Target, the ribosome-associated translation inhibitor RaiA from Chitinophagaceae (possibly one domain of it): MKVNLKCLRFSPKEHLKEFVTEKVSKLERFDDKIISAEVTLSIQDGKHVDNKACDIRLVVPGNDLIVKKAATSFEAAILDNVETLQNLLNRKREKAVH

Starting antibody Fv: VH: EVQLVQSGAEVKKPGSSVKVSCKASGYISPSPDMNWVRQAPGQGLEWMGEITPIVGRAFYAQKFQGRVTITADKSTSTAYMELSSLRSEDTAVYYCAREQRLTSGGWVLLYWGQGTTVTVSS VL: DIQMTQSPSSLSASVGDRVTITCRISENVGKWLAWYQQKPGKAPKLLIYAASSLADGVPSRFSGSGSGTDFTLTISSLQPEDFATYYCQHSYGQAFTFGQGTKLEIK

The predicted pose of the binder on its target:
């Protein structure tokens, strides 16, 4: 699975880049057919708290999965999105088994 | 290189709690997930849960939900596993283990602590 | 819940023997299967990852095969240091789930 990171109007620290790659790549453990993940990080204008936004577009065969979350940190927003995608991938797998 | 050093052996009474520490060294941030695995005498390996230290979020195996608490102190590179309401069947060796992605789809527990023996007896 | 069963649970063999251990899993886990060796009083040691890839420093007499639900660990010519307990482990989904183990004893 390829992970592409885009940060809008800021430069991420190396720790954040590594965290994105590690956590998003963990989705491989839920689906072996994932092609890529397009991750966009931004700071939402006009908010002082919970303004670290993470958007993930997971490219899979069929329809892509899109999740969006903002949190107090980018790491929290990323992890929330990954957990949502894990749940979506599990439900998709369960349907396909039947 | 990567080393995981655990706290020493413990002897506990039924109904009490135990807290095992695991200090990582030779590793740079971000701190990868830390896993806890136990092994009762003569038995197999049993995954207990994991923590993402930088967010402080843990996931637990259903069997241990409600009795186990996994925490981390990022400043000391130390993870902790606390098991409450101890019973004799909780007598085991408790391991911390660092997960690693070796290849696409090759997720493993590559680095292990030396183990902490917890004995629960009256 | 994904269930794993190793066969056999225990095995007696002689130095030089070819040994085969199997792991059967209730759901298709693709190639997300690893094998570990554990000696008494020691932490488990990784042998095989991604079903068939040999971990660094592991002797070439160890090999893994399979995909999906049925996996095999083979030791081509058993050595004295190979008497240990062997575990399969899948990493499909959230948990790291282990088989019940196969104890390999000297005959």
């Amino acid at each position: 699975m390829k992970v592409n990171l885009k940060c809008l109007r800021f430069s991420p620290k190396e720790h954040l880049k590594e965290f994105v790659t590690e956590k998003v790549s963990k989705l491989e453990r839920f689906d072996d057919k994932i092609i890529s993940a397009e991750v966009t990080l931004s700071i939402q204008d006009g908010k002082h708290v919970d303004n670290k936004a993470c958007d993930i577009r997971l490219v899979v065969p069929g329809n892509d999965l899109i999740v969006k979350k903002a949190a107090t940190s980018f790491e929290a927003a990323i992890l929330d999105n990954v957990e949502t995608l894990q749940n979506l991938l599990n439900r998709k797998r369960e349907k396909a088994v039947h | 290189e990567v080393q995981l050093v655990q706290s020493g052996a413990e002897v506990k009474k039924p109904g009490s709690s135990v807290k095992v520490s695991c200090k990582a060294s030779g590793y740079i941030s971000p701190s990868p997930d830390m896993n806890w695995v136990r092994q009762a005498p003569g038995q197999g390996l049993e995954w207990m849960g994991e923590i993402t230290p930088i967010v402080g979020r843990a996931f637990y195996a259903q069997k241990f939900q409600g009795r186990v608490t996994i925490t981390a102190d990022k400043s000391t590179s130390t993870a902790y596993m606390e098991l409450s309401s101890l019973r004799s069947e909780d007598t085991a060796v408790y391991y911390c283990a660092r997960e690693q992605r070796l290849t696409s789809g090759g997720w493993v527990l590559l680095y292990w602590g030396q183990g902490t023996t917890v004995t629960v007896s009256s | 819940d994904i269930q794993m069963t190793q066969s056999p649970s225990s095995l007696s063999a002689s130095v030089g023997d070819r040994v085969t251990i199997t792991c059967r899993i209730s759901e298709n886990v693709g190639k997300w299967l690893a094998w570990y060796q554990q000696k008494p009083g020691k932490a488990p040691k990784l042998l095989i990852y991604a079903a068939s890839s040999l971990a660094d420093g592991v002797p070439s007499r160890f090999s893994g095969s399979g995909s999906g639900t049925d996996f095999t660990l083979t030791i081509s010519s058993l050595q004295p240091e190979d008497f240990a307990t062997y575990y399969c482990q899948h990493s499909y989904g959230q948990a790291f789930t282990f088989g019940q183990g196969t104890k390999l004893e000297i005959k």

The site is mostly helical. One stretch runs from H15 to F30 and leads into a loop bearing D31 and D32, while another runs from E75 to V97. Charged residues such as K23, K26, E28 and R29 lie among the hydrophobic F19, F30 and L79.

Binder residues carry the prefix VH or VL and are numbered sequentially along each chain; residues without a prefix are the target's. Each round is compared with the template, the best design so far. All structures, and all gains, losses and neutral effects, are computed rather than measured.

## Round 1

Does VH T52D, in CDR-H2, make the binder–target association less stable?

Prediction: No, association becomes more stable. Threonine hydrogen-bonds to K23 and rests against F19, K23 and L79. Aspartate keeps the L79 contact and forms a salt bridge with K23, while VH S31 picks up F19, E22 and K23. Charge pairing probably drives the gain, and the change enters the template.

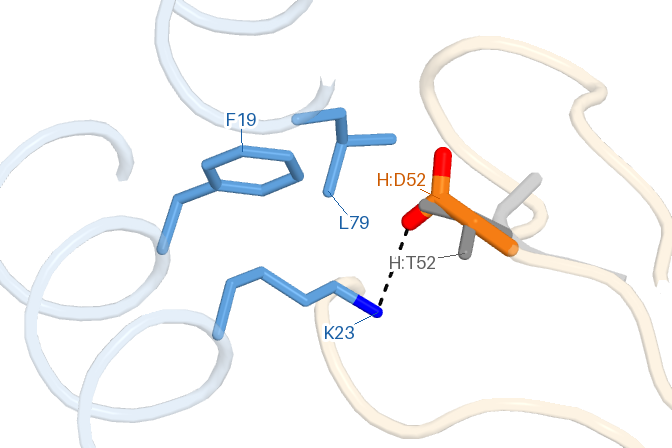
VH T52D beside F19, K23 and L79, with the old side chain gray, the new one orange and target residues blue. In every panel, a dashed line is a polar contact in that particular model; only those that persist from model to model count as bonds in the text.

## Round 2

Assess whether VL G93F with VL Q94F, in CDR-L3, damages binding.

Prediction: It does; binding suffers. Both rings reach F30, with VL F93 also touching R93 and VL F94 touching N90. However, VL 94 loses its backbone hydrogen bond to R29, and bonds from VH W107 to E28 and VL Y92 to F30 disappear. Two adjacent rings may crowd the loop. Neither is kept.

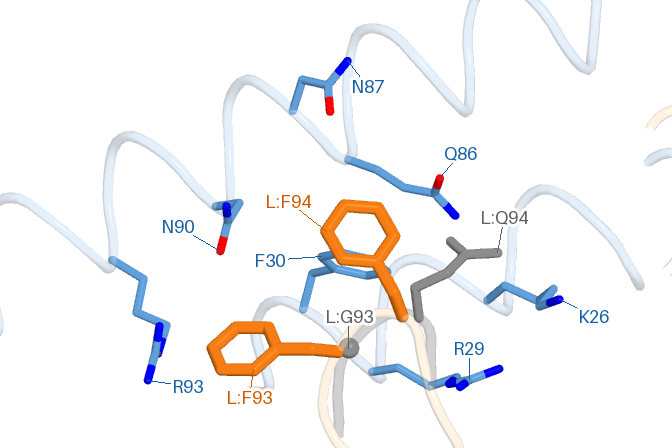
VL G93F and Q94F near R29, F30, N90 and R93.

## Round 3

Is VH D33Y, in CDR-H1, a gain or a loss for binding?

Prediction: Seemingly a loss. Aspartate forms salt bridges with both K23 and K26, whereas tyrosine only leans against K26. Contacts gained elsewhere apparently cannot replace an acid serving both lysines, so aspartate stays.

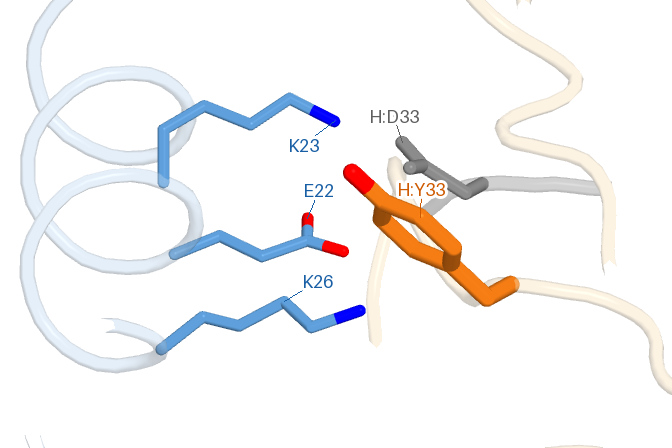
VH D33Y near E22, K23 and K26.

## Round 4

Does VL S91N, in CDR-L3, make the association less stable?

Prediction: Yes, it becomes less stable. Both residues hydrogen-bond to R29 through their backbone, so the contacts do not explain the loss. Serine stays.

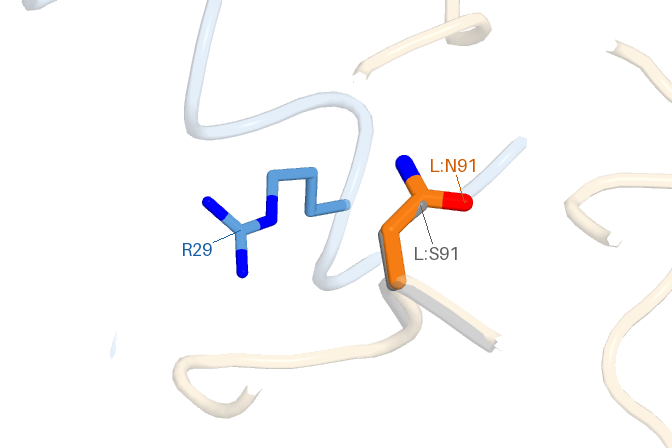
VL S91N beside R29.

## Round 5

Assess whether VL Q94R damages binding.

Prediction: It doesn't; binding improves. Arginine keeps the backbone bond to R29 and trades glutamine's contact with F30 for a hydrogen bond to Q86. VL W32 also regains contact with R29. The longer reach of arginine may be what helps, and it joins the template.

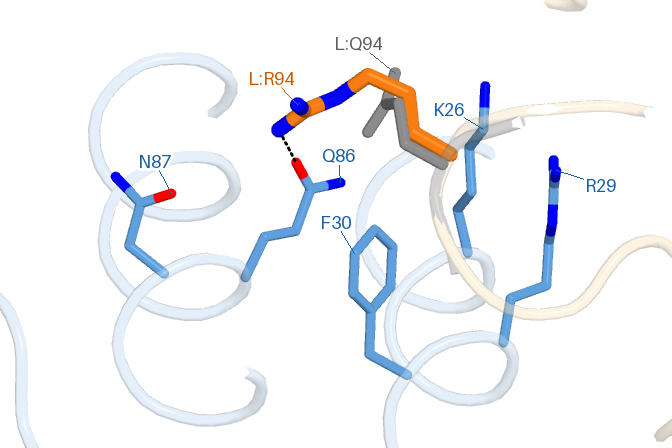
VL Q94R near R29, F30, Q86 and N87.

## Round 6

Would you call VH S104Q, in CDR-H3, a gain or a loss?

Prediction: Seemingly neither; a wash. Serine's hydrogen bond to E28 gives way to one between glutamine and the backbone of M1, plausibly an even exchange. The template is unchanged.

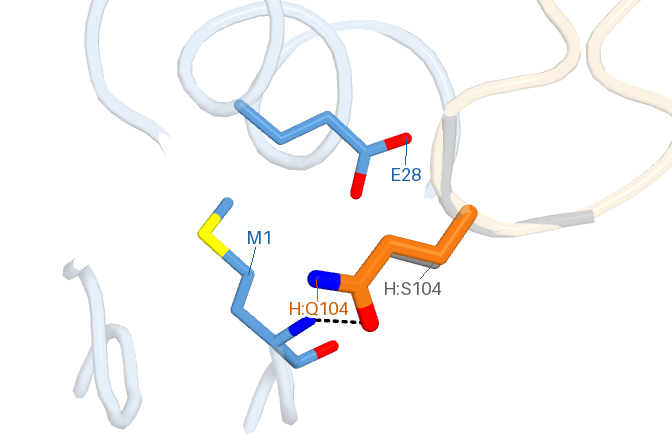
VH S104Q with M1 and E28.

## Round 7

Does VL S91A make the association less stable?

Prediction: No, stability is about the same. Alanine preserves the backbone bond to R29 and adds side-chain contact with it. The hydroxyl seems dispensable, and the poorer result with asparagine may reflect limited room. The template keeps serine.

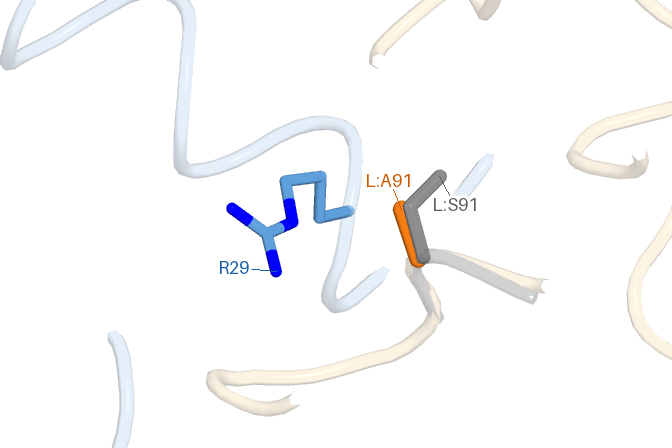
VL S91A beside R29.

## Round 8

Assess whether VL W32R, in CDR-L1, together with VL G93L damages binding.

Prediction: It doesn't; binding improves. Tryptophan lies against E28, R29 and D32. Arginine still touches the last two and hydrogen-bonds to the backbone of E28 and R29, where a helix ending offers carbonyls that should suit a positive donor.

Leucine retains glycine's backbone bonds to R29 and adds packing against F30 and R93, while VL R94 gains F30 and N87. Both changes are carried forward, though their shares of the gain cannot be separated.

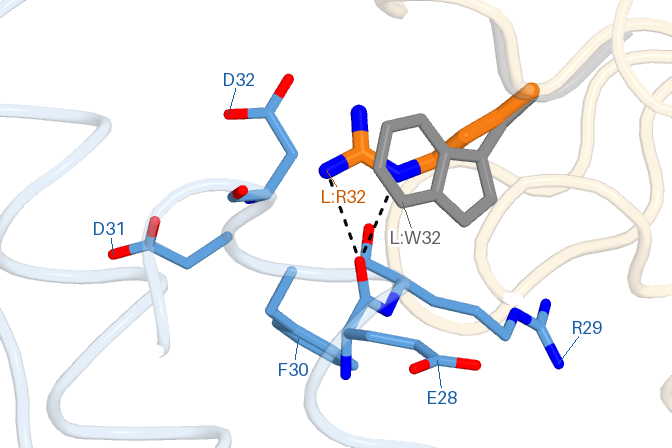
VL W32R near E28, R29, F30 and D32.

## Round 9

Is VH P32K, in CDR-H1, combined with VL R32Y a gain or a loss?

Prediction: Seemingly a loss. Lysine adds a salt bridge to proline's contact with E22. Tyrosine keeps arginine's bond to the E28 backbone but loses the one to R29, along with the D32 contact. Those losses may outweigh the new bridge, although neither change is tested alone. Both are dropped.

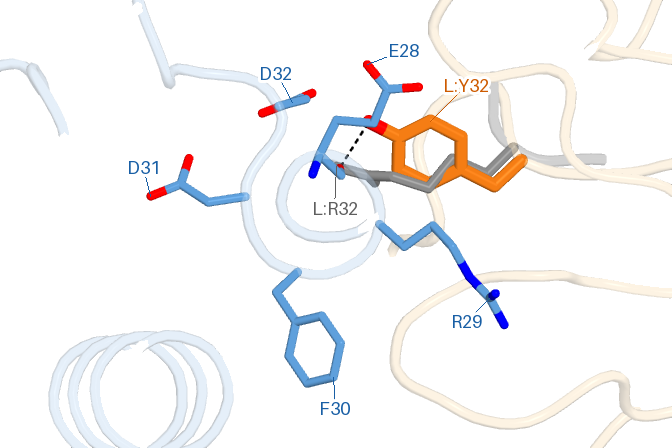
VL R32Y near E28, R29, F30 and D32.

## Round 10

Does VH S29K in CDR-H1, with VL G30E in CDR-L1, make the association less stable?

Prediction: No, stability is about the same. Serine only grazes E18, and lysine finds no lasting partner. Glutamate touches D32 more than glycine does but brings like charges together, so the effects may cancel. Neither is kept.

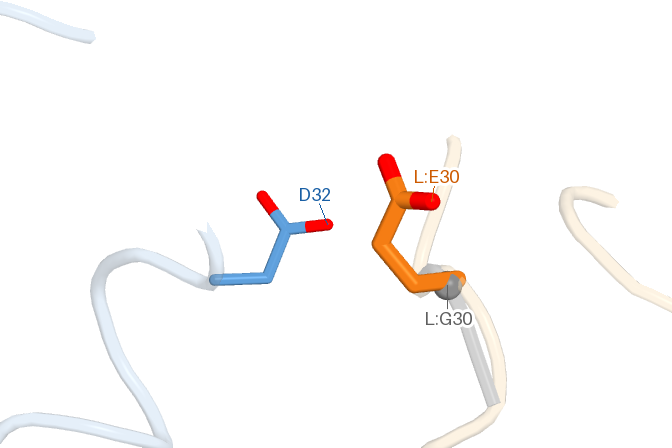
VL G30E beside D32.

## Round 11

Assess whether VL Y92L with VL F96Y, both in CDR-L3, damages binding.

Prediction: It doesn't; binding holds steady. Leucine gives up most of tyrosine's packing against R93, while the new hydroxyl at VL 96 adds a hydrogen bond to R29. One may offset the other, and the template stands.

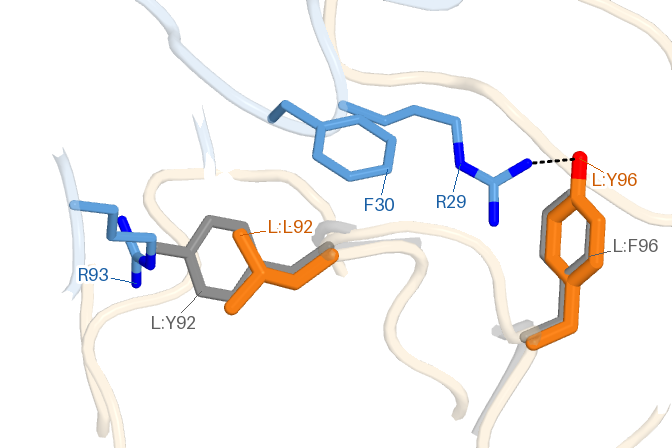
VL Y92L and F96Y near R29, F30 and R93.

## Round 12

In your view, is VH P32S a gain or a loss?

Prediction: Seemingly neither. Serine only brushes E22, against which proline rests, and VH E99 gains a salt bridge with R29. Proline's contact appears replaceable, but it remains in the template.

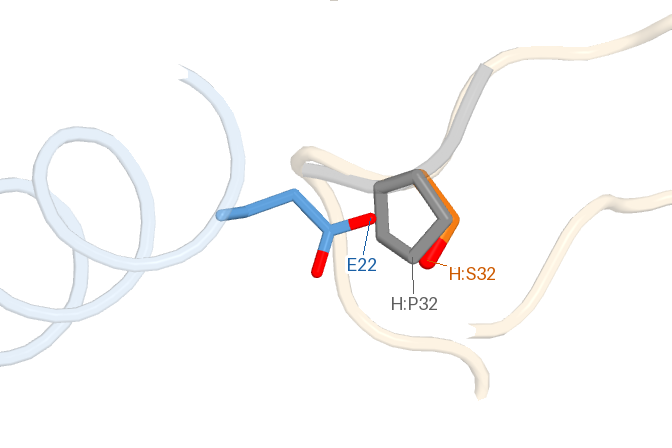
VH P32S beside E22.

## Round 13

Does VH Y27R with VH P32N, both in CDR-H1, make the association less stable?

Prediction: No, it is about as stable. Neither residue at VH 27 engages the target consistently. Asparagine replaces proline's packing against E22 with a hydrogen bond, to no evident advantage. Neither change is adopted.

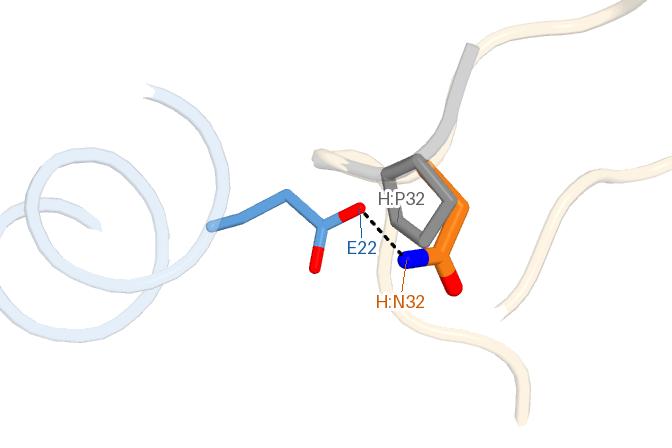
VH P32N beside E22.

## Round 14

Assess whether VH D52L with VH R57N, both in CDR-H2, damages binding.

Prediction: It does; binding suffers. Leucine forfeits the salt bridge with K23 and scarcely reaches L79. Asparagine replaces arginine's bridges to D80 and E83, and its L79 contact, with a hydrogen bond to E83. Lost charge pairing is the likely cause, though the blame cannot be divided. The template keeps both charges.

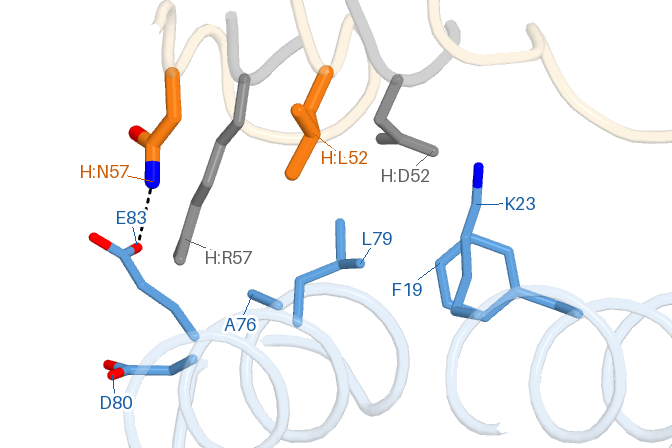
VH D52L and R57N near K23, L79, D80 and E83.

## Round 15

Is VH I54V, in CDR-H2, combined with VL R94Q a gain or a loss?

Prediction: Seemingly a wash. Valine touches F19 and E75 as isoleucine does. Glutamine keeps the R29 and F30 contacts but loses the bonds to Q86 and N87. Given round 5, arginine's advantage may depend on its surroundings, or valine may compensate. The template stands.

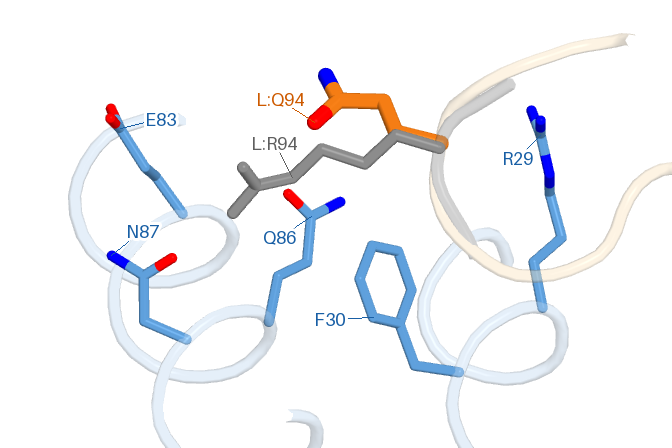
VL R94Q near R29, F30, Q86 and N87.

## Round 16

Does VH S31Y, in CDR-H1, make the association less stable?

Prediction: No, stability is about the same. Tyrosine keeps serine's contacts with F19, E22 and K23 and extends to H15 and E18. Meanwhile, VH D52 loses packing against K23 and VH W107 against E22, perhaps cancelling the benefit. Serine stays.

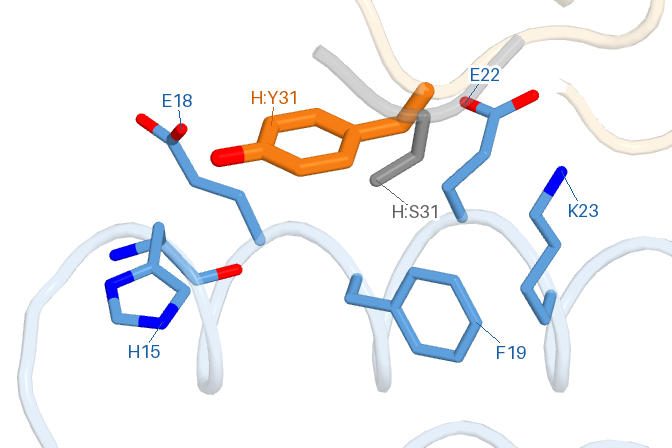
VH S31Y near H15, E18, F19, E22 and K23.

## Round 17

Assess whether VH R101D, in CDR-H3, damages binding.

Prediction: It does; binding suffers. Arginine's salt bridge with E28 becomes a close encounter between two acids, and VH W107 loses its hydrogen bond to E28. Turning attraction into repulsion probably explains the loss. Arginine stays.

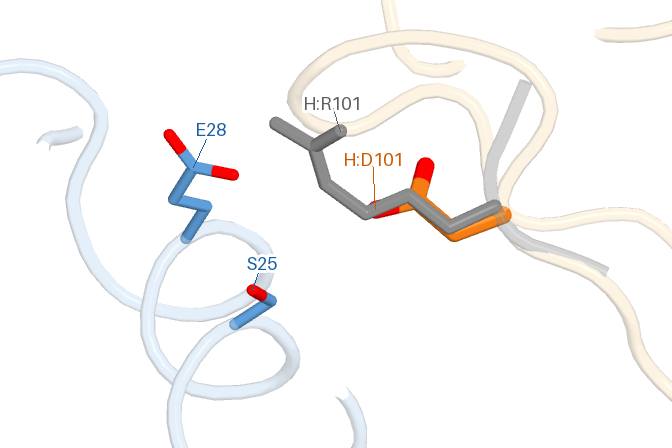
VH R101D near S25 and E28.

## Round 18

On the current template, is VL S91A a gain or a loss?

Prediction: Seemingly neither. The backbone bond to R29 persists, as in round 7, again suggesting that the hydroxyl matters little. Serine is retained.

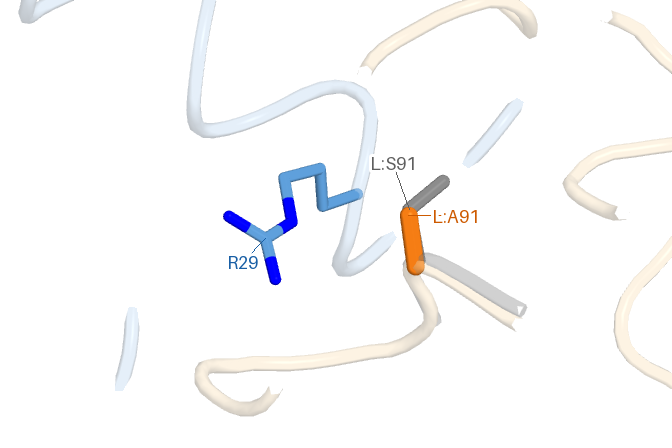
VL S91A beside R29.

## The resulting design

The best design comes from round 8 and carries VH T52D with VL W32R, G93L and Q94R. It is predicted to bind far better than the starting antibody, with a confidently modelled interface.

Final sequence: VH: EVQLVQSGAEVKKPGSSVKVSCKASGYISPSPDMNWVRQAPGQGLEWMGEIDPIVGRAFYAQKFQGRVTITADKSTSTAYMELSSLRSEDTAVYYCAREQRLTSGGWVLLYWGQGTTVTVSS VL: DIQMTQSPSSLSASVGDRVTITCRISENVGKRLAWYQQKPGKAPKLLIYAASSLADGVPSRFSGSGSGTDFTLTISSLQPEDFATYYCQHSYLRAFTFGQGTKLEIK

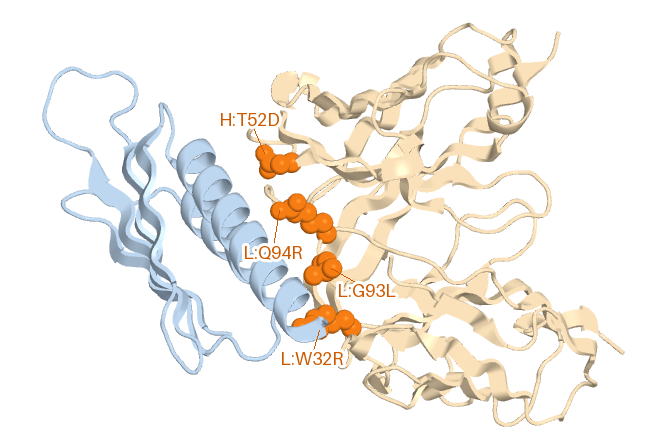
The final complex, with the target pale blue, the binder pale orange and side chains that differ from the start as orange spheres.

## What the target wants

The predictions favor matching the target's charges. K23 and K26 pair with acids at VH 33 and 52, supported by VH E50 and E99. E28 suits arginine at VH 101, and D80 and E83 pair with arginine at VH 57. In the model, VH I54 and V55 cover F19 and L79, and VH W107 lies along E22, S25, K26 and R29, although only VH 54 among these is varied.

Around R29, the predictions favor intact CDR-L3 backbone bonds and a small residue at VL 91. They also favor arginine at VL 32 combined with leucine at VL 93, which together engage the helix end, F30 and R93. Arginine at VL 94 reaches Q86 and N87, with a benefit that may depend on context.

The changes to avoid, on these estimates, are stripping the charges that face K23, K26, D80 and E83, placing an acid opposite E28, putting asparagine at VL 91, and pairing phenylalanines at VL 93 and 94. The substitutions tried at VH 27, 29, 31, 32 and 104 offer no predicted gain, even when they add contacts.